# Fitting a minibinder to a halobacterial response regulator

This site on a response regulator from Halobacteria poses a mixed chemical problem. Exposed hydrophobic side chains lie beside acidic loops and open backbone groups, so a binder has to cover greasy surface without stranding polar atoms away from water.

Target sequence: MADVLIVEDLGLQRAVLRGFLSTTHTVVGEATTEREAVRLARHHAPDVVVMDLNLERGNGVEATAVIKTLDPSIAVVVSTVTVTEAVREQAMEAGADAYLSKPYGKADLLEAIESTLG

Starting minibinder, 90 residues: MTPEEREALIEAYARFNRFAQEYVERGGIDFFKVVIEDFKRLVERVSYEGLSEVRKIQLLIYAQFIIDNRDRVPESVYRAAEEARRRLLA

Co-folded model of the target and the binder:
Amino acid sequence: MADVLIVEDLGLQRAVLRGFLSTTHTVVGEATTEREAVRLARHHAPDVVVMDLNLERGNGVEATAVIKTLDPSIAVVVSTVTVTEAVREQAMEAGADAYLSKPYGKADLLEAIESTLG
Amino acid sequence: MTPEEREALIEAYARFNRFAQEYVERGGIDFFKVVIEDFKRLVERVSYEGLSEVRKIQLLIYAQFIIDNRDRVPESVYRAAEEARRRLLA
């Protein structure tokens, strides 16, 4: 059981993530922008952030880096569309703890989160 | 991204959207309302040329889903989806 922050700007994706996570974890907040993601991570101090790199306003790679600098104990599971391998490399360099390439199922998400809680 | 990789991604998302519809509706969420809201956010950009490759793919997927379900969406949304698809494929 972990406190999870969802960062995703598309409502359908966010609704699916909320449903996947709520069976096992607690969704403490949902953000749609880089600024909101950082603000909510500070406020809630979640165990895990599920982070889409493609945000309407801002950059999820930068948000990941800021969150990991703010509190390295917050795990970041990147959940994004992978158009090149450079995207995966950027995420890992920013401090991501796991990487999920969309689309994926519930089990994949829960396993990735479990791997970060260690 | 190769054309083959793009095509595979679009098909994977089509299957995901079928799953997502059933899944979110069981949770009491109006699937088409959310799809329409997401579509409108993606088309708010004045220039399709300014959209990233990821956003163009997302927009094509949403537009095609709306077109395939015209009887479940307002006519104005259907027309906008046809226009978006036409511009992105041109």
């Amino acid at each position: 059981m972990a406190d999870v922050l969802i960062v995703e700007d598309l409502g359908l994706q966010r609704a699916v993530l909320r449903g996947f996570l709520s069976t096992t974890h607690t969704v403490v907040g949902e953000a749609t922008t880089e600024r909101e993601a950082v603000r909510l991570a500070r406020h809630h101090a979640p165990d895990v952030v599920v982070m889409d790199l493609n945000l309407e306003r801002g950059n999820g790679v930068e948000a990941t880096a800021v969150i990991k600098t703010l509190d390295p104990s917050i795990a970041v599971v990147v959940s994004t569309v992978t158009v090149t391998e450079a995207v995966r490399e950027q995420a890992m360099e920013a401090g991501a703890d796991a990487y999920l390439s969309k689309p994926y199922g519930k089990a994949d998400l829960l396993e990735a989160i479990e791997s970060t809680l260690g | 991204m190769t054309p083959e990789e793009r095509e595979a991604l679009i098909e994977a998302y089509a299957r995901f959207n079928r799953f997502a519809q059933e899944y979110v509706e069981r949770g009491g969420i109006d699937f088409f309302k959310v799809v329409i809201e997401d579509f409108k956010r993606l088309v708010e950009r004045v220039s399709y040329e300014g959209l990233s490759e990821v956003r163009k793919i997302q927009l094509l997927i949403y537009a095609q889903f709306i077109i395939d379900n015209r009887d479940r969406v307002p006519e104005s949304v259907y027309r906008a989806a046809e226009e978006a698809r036409r511009r992105l494929l041109a």

Binder helix 1 initially lies against the target helix carrying Leu12, Val16 and Phe20 and reaches the target loop around Pro103. Helix 2 meets target Leu10, Gly11 and Leu12, while helix 3 approaches target Asp9 and Asn54.

All structures and outcomes here come from computation, not from experiment. Each trial edits the best binder so far, called the reference, and is compared with it.

## Trial 1: Phe19Leu + Asp38Leu

Phe19Leu + Asp38Leu is predicted to diminish binding sharply. In the reference, binder Phe19 rests against target Phe20, and binder Asp38 hydrogen-bonds to the backbone of target Gly11 and Leu12. Those residues begin a helix, where free amide groups suit a carboxylate. Leucine cannot accept such bonds, a plausible cause, but the variant has no reliable bound model and both edits are dropped.

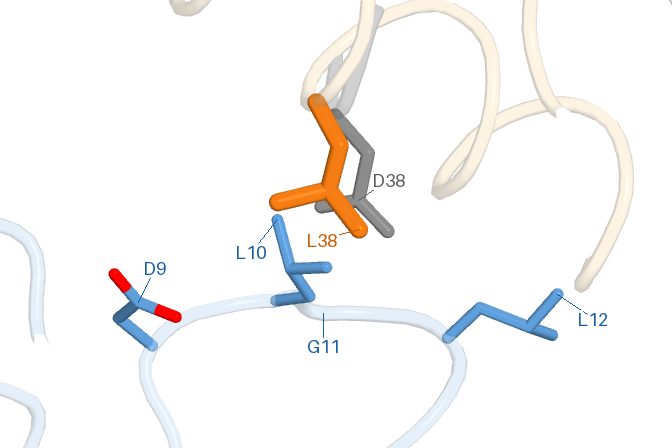
Asp38Leu overlaid on the reference pose near target Asp9, Leu10, Gly11 and Leu12, with the old side chain gray, the new one orange and target residues blue. The close-ups each come from a single predicted structure, whose polar contacts are dashed; only those that persist from model to model count as bonds in the text.

## Trial 2: Ala20Leu + Tyr23Phe

With Ala20Leu + Tyr23Phe in helix 1, a large reduction in affinity is expected, and the reference stands. Binder Ala20 sits against target Leu12, while binder Tyr23 hydrogen-bonds to the backbone of target Gly19 and Phe20. Leucine may crowd the first spot, and phenylalanine lacks the hydroxyl for the second. The variant's placement is too uncertain to check either idea.

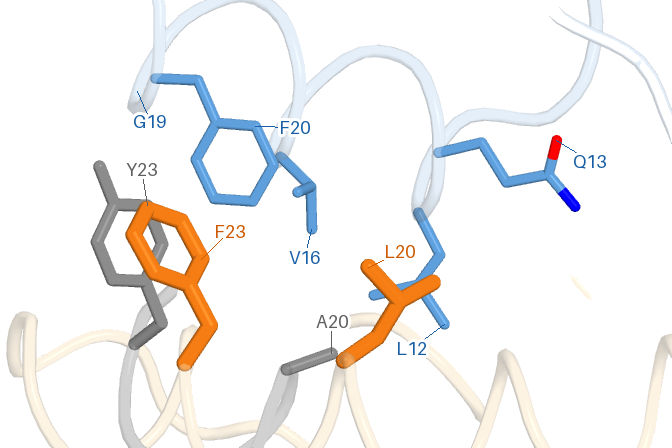
Tyr23Phe and Ala20Leu beside target Leu12, Val16, Gly19 and Phe20.

## Trial 3: Phe31Tyr + Arg55Lys

Phe31Tyr + Arg55Lys is predicted to boost binding, and both edits carry forward. Binder Tyr31 covers target Leu12 as phenylalanine did. On helix 3, binder Lys55 keeps the salt bridge to target Asp9 and the backbone hydrogen bond to target Asn54, while its packing shifts toward target Glu56. Lysine may fit this acidic corner more comfortably, although such similar contacts do not clearly explain the gain.

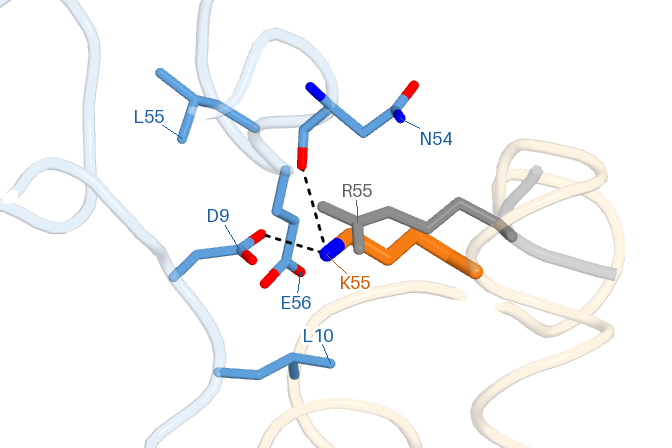
Arg55Lys among target Asp9, Asn54, Leu55 and Glu56.

## Trial 4: Val24Lys + Leu42Val

The pair Val24Lys + Leu42Val is expected to reduce affinity greatly and is discarded. Binder Val24 only grazes target Leu12, Ala15 and Val16, and binder Leu42 leans on target Leu10. No dependable pose emerges, but a charge beside that hydrophobic patch could be costly, and the shorter valine may leave a gap.

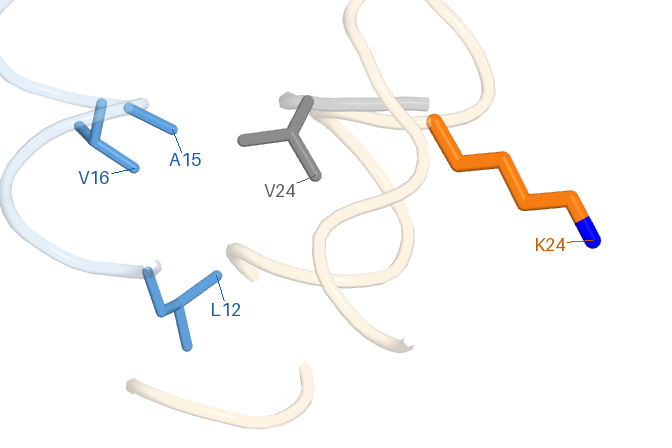
Val24Lys superimposed on the reference pose, with target Leu12, Ala15 and Val16.

## Trial 5: Leu9Thr + Asp38Phe

Binding is predicted to diminish steeply with Leu9Thr + Asp38Phe, so neither edit stays. Binder Leu9 normally touches target Val81, and threonine offers less hydrophobic surface. Phenylalanine at binder position 38 puts a bulky ring where the carboxylate meets the target backbone. That seems the likelier problem, though the variant cannot be placed with confidence.

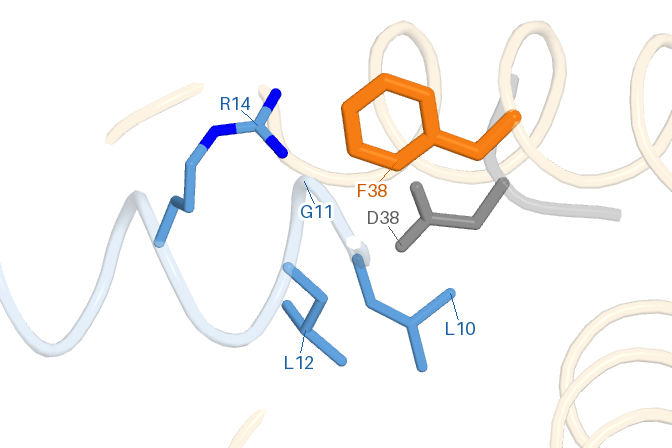
Asp38Phe laid onto the reference pose beside target Leu10, Gly11, Leu12 and Arg14.

## Trial 6: Glu5Phe + Leu9Lys

Glu5Phe + Leu9Lys, early in helix 1, is expected to reduce affinity severely and is set aside. Binder Glu5 brushes target Val83, whereas Phe5 finds no lasting partner. Binder Lys9 gives up packing against target Val81 for a hydrogen bond to the backbone of target Lys102. That bond may not repay the cost of drawing a charged group out of water.

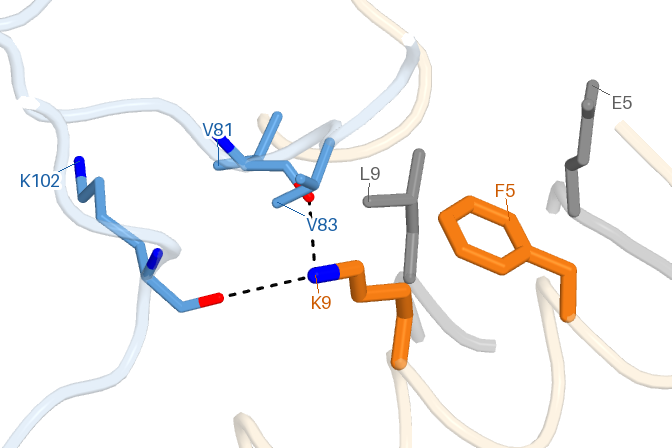
Leu9Lys and Glu5Phe near target Val81, Val83 and Lys102.

## Trial 7: Tyr23Leu + Tyr62Leu

Tyr23Leu + Tyr62Leu is predicted to diminish binding greatly, leaving the reference unchanged. Binder Leu23 still touches target Val16 and Phe20 but loses the backbone hydrogen bonds, and binder Leu62 loses a light touch on target Leu10 and Leu12. A salt bridge appears between binder Arg41 and target Glu56, apparently too little to compensate.

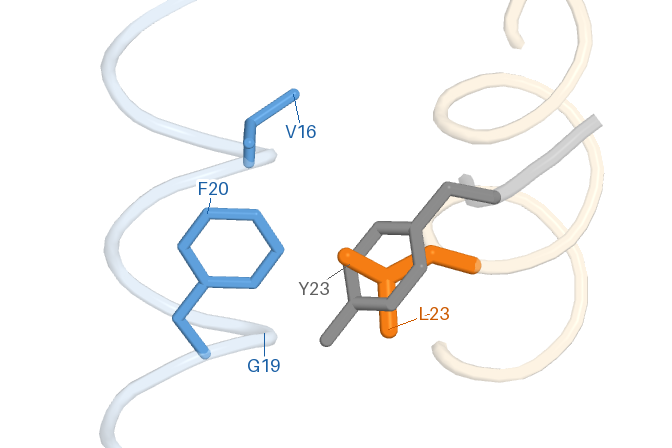
Tyr23Leu facing target Val16, Gly19 and Phe20.

## Trial 8: Ala20Met + Val34Thr

Much reduced affinity is expected from Ala20Met + Val34Thr, and the pair is dropped. Binder Met20 reaches beyond target Leu12 to Gln13 and Val16, but binder Phe16 loses its own contact with Val16, suggesting competition for space. On helix 2, binder Thr34 leaves target Gly11 and brings a hydroxyl near hydrophobic Leu12. Broader contact at one position need not improve the whole interface.

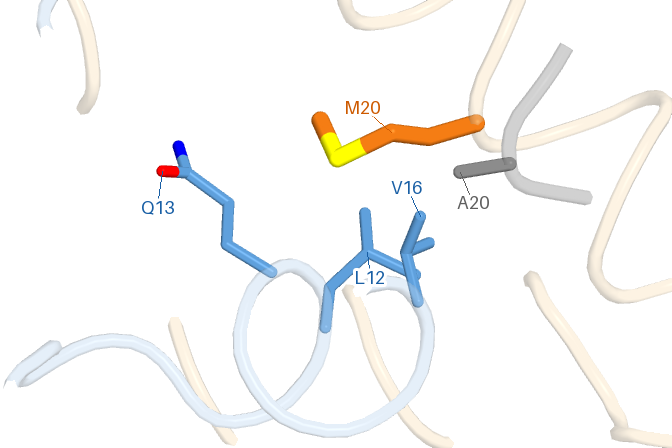
Ala20Met against target Leu12, Gln13 and Val16.

## Trial 9: Leu9Ala + Phe16Trp

Leu9Ala + Phe16Trp is expected to enhance affinity, making this the new reference. Binder Trp16 retains packing against target Gln13 and Val16, extends to target Lys102, Pro103 and Tyr104, and hydrogen-bonds to Gln13. The indole offers both a wider face and an NH donor, which plausibly explains the gain. Binder Ala9 hardly reaches target Val81, and its separate effect is unknown.

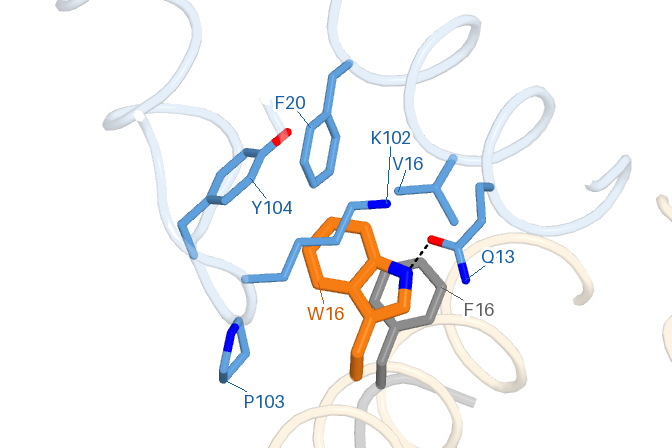
Phe16Trp among target Gln13, Val16, Lys102, Pro103 and Tyr104.

## Trial 10: Arg41Thr + Arg45Lys + Val54Leu + Lys55Leu

Together, Arg41Thr + Arg45Lys + Val54Leu + Lys55Leu are predicted to diminish binding, and none is kept. Binder Thr41 loses arginine's salt bridge to target Glu56 and its bond to the backbone of target Asp9. Binder Leu55 likewise loses the polar links to target Asp9 and Asn54. Binder Lys45 still touches target Glu56 and binder Leu54 adds target Val81, but packing seems a poor substitute for charge pairing here.

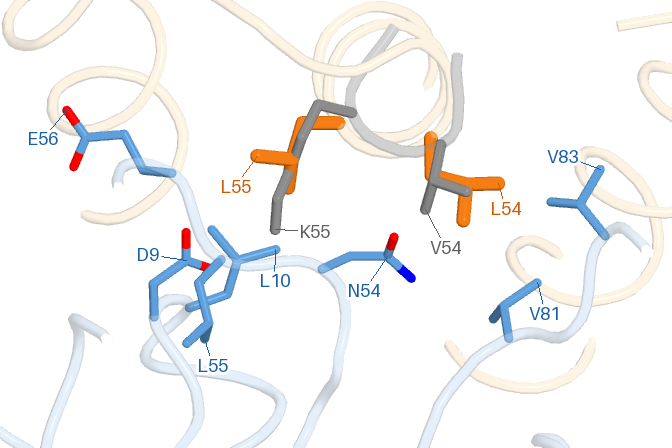
Lys55Leu and Val54Leu with target Asp9, Asn54, Glu56, Val81 and Val83.

## Trial 11: Arg15Ile + Asp38Ile

Arg15Ile + Asp38Ile is expected to reduce affinity drastically, so the reference holds. Binder Arg15 lies against target Pro103 beforehand, and no trustworthy pose shows whether isoleucine can do the same. At binder position 38, isoleucine has no side-chain acceptor for the backbone of target Gly11 and Leu12, echoing the leucine and phenylalanine variants.

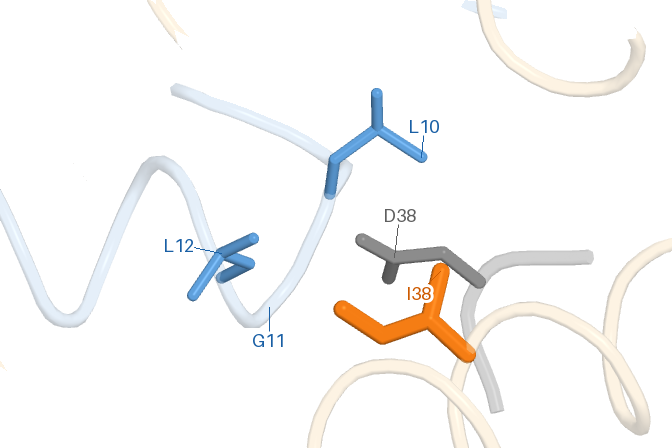
Asp38Ile next to target Leu10, Gly11 and Leu12.

## Trial 12: Met1Val + Tyr13Asn + Trp16Glu + Asp38Thr

For Met1Val + Tyr13Asn + Trp16Glu + Asp38Thr, the prediction is greatly diminished binding, and the set is rejected. Binder Met1 and Tyr13 cover target Val83 and Val81, respectively, and both become smaller. Glutamate replaces the broad indole with a charge, while threonine removes the carboxylate at position 38. With so much altered and the bound arrangement unresolved, no single cause stands out.

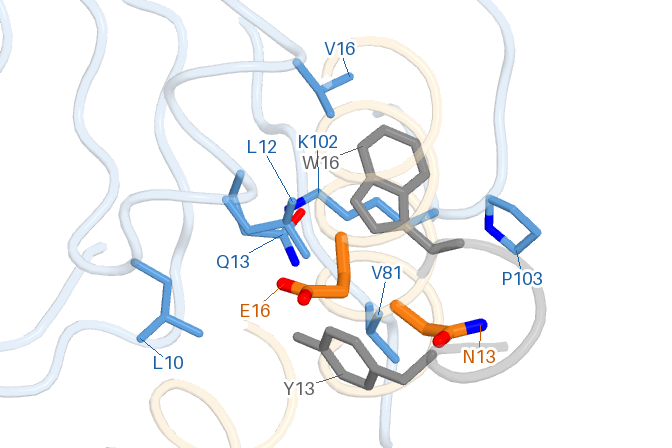
Trp16Glu and Tyr13Asn overlaid on the reference pose near target Gln13, Val16, Val81 and Pro103.

## Trial 13: Asn17Leu + Gly50Glu

Asn17Leu + Gly50Glu is predicted to diminish binding sharply and goes no further. Binder position 17 only skims target Leu12 in either form, and loop position 50 has no stable target contact. Binder Asp38 stops packing against target Gly11, but the contacts explain little. Replacing a flexible glycine might strain the binder's loop.

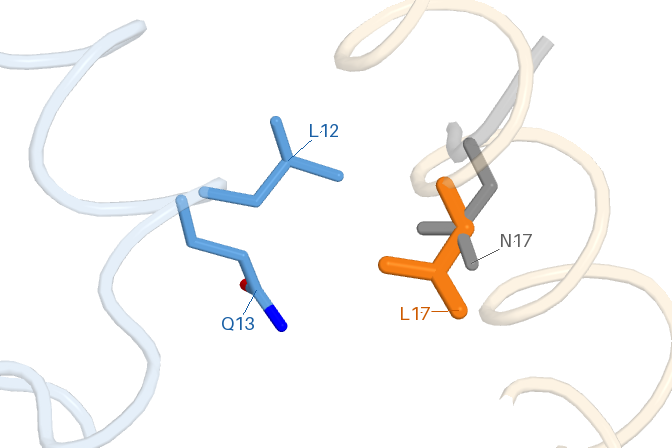
Asn17Leu beside target Leu12 and Gln13.

## Trial 14: Arg15Lys + Phe19Tyr

Affinity is expected to be reduced by Arg15Lys + Phe19Tyr, so the reference remains. Binder Tyr19 preserves the contact with target Phe20, but binder Lys15 only brushes target Pro103, where arginine packed. Binder Val24 and Val54 also lose their packing against target Leu12 and Val83, respectively, which suggests a looser overall fit.

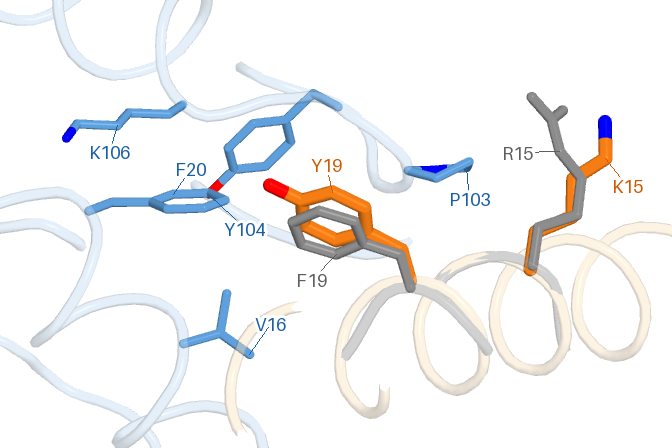
Phe19Tyr and Arg15Lys near target Phe20, Pro103 and Tyr104.

## Trial 15: Tyr13Met + Val34Thr + Asp38Phe + Lys55Tyr

Tyr13Met + Val34Thr + Asp38Phe + Lys55Tyr is expected to reduce affinity greatly and is not adopted. Binder Met13 and Thr34 still touch target Val81 and Leu12, respectively, but binder Phe38 makes no persistent contact. Binder Tyr55 lies against target Asp9, Leu10 and Glu56 without lysine's salt bridge or backbone bond. Losing polar anchors on both helices 2 and 3 probably drives the result.

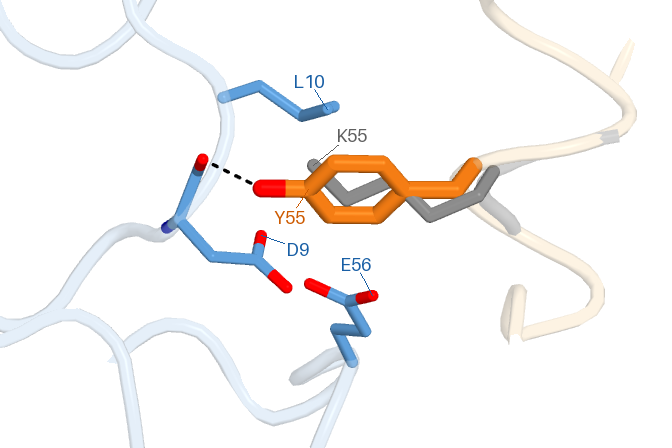
Lys55Tyr with target Asp9, Leu10 and Glu56, the old binder laid onto the new pose.

## Trial 16: Tyr23Glu + Gly27Arg + Val34Leu + Leu42Met

Tyr23Glu + Gly27Arg + Val34Leu + Leu42Met is predicted to boost binding, and all four edits are kept. Binder Glu23 still touches target Phe20 but surrenders tyrosine's backbone bonds. Binder Arg27 now hydrogen-bonds to the backbone of target Ala15 and covers target Gly19, where glycine made no steady contact. It may take over tyrosine's role, perhaps steadied by Glu23 one turn away. Binder Leu34 stays on target Leu12, and binder Met42 only grazes target Leu10. The individual contributions cannot be separated.

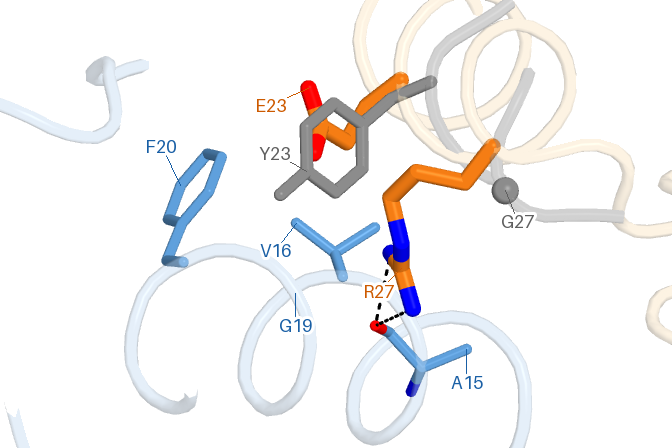
Tyr23Glu and Gly27Arg along target Ala15, Val16, Gly19 and Phe20.

## The final design and what the target favors

The trial 16 design is the overall best, with predicted binding far stronger than at the start. It carries Leu9Ala + Phe16Trp + Tyr23Glu + Gly27Arg + Phe31Tyr + Val34Leu + Leu42Met + Arg55Lys.

Final sequence: MTPEEREAAIEAYARWNRFAQEEVERRGIDYFKLVIEDFKRMVERVSYEGLSEVKKIQLLIYAQFIIDNRDRVPESVYRAAEEARRRLLA

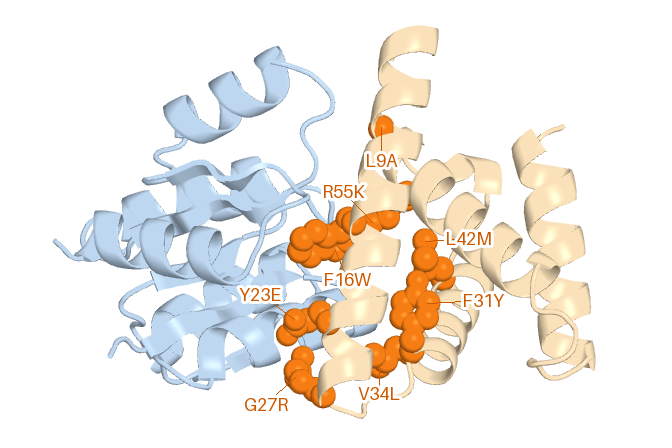
The whole final complex, with the target pale blue, the binder pale orange and side chains that differ from the start as orange spheres.

The predictions favor polar anchors around a closely fitted hydrophobic center, though grouped edits make each positional preference an inference. Binder position 38 appears to need aspartate against the backbone of target Gly11 and Leu12, since every variant replacing it fares much worse. Positive side chains at binder positions 41 and 55 suit the acidic region around target Asp9 and Glu56.

On binder helix 1, the favored arrangement has tryptophan at 16 spanning the target's helix and Pro103 loop, with Arg15 and Phe19 alongside. It also supplies a donor to the target helix backbone, from either Tyr23 or Arg27. Binder Ala20, Tyr31 and Leu34 surround target Leu12 with small, aromatic and aliphatic side chains.

The predictions argue against bulk at binder position 20, polar side chains at 9 and 34, lysine at 24 and, most consistently, trading the charged anchors at 38 and 55 for hydrophobic surface.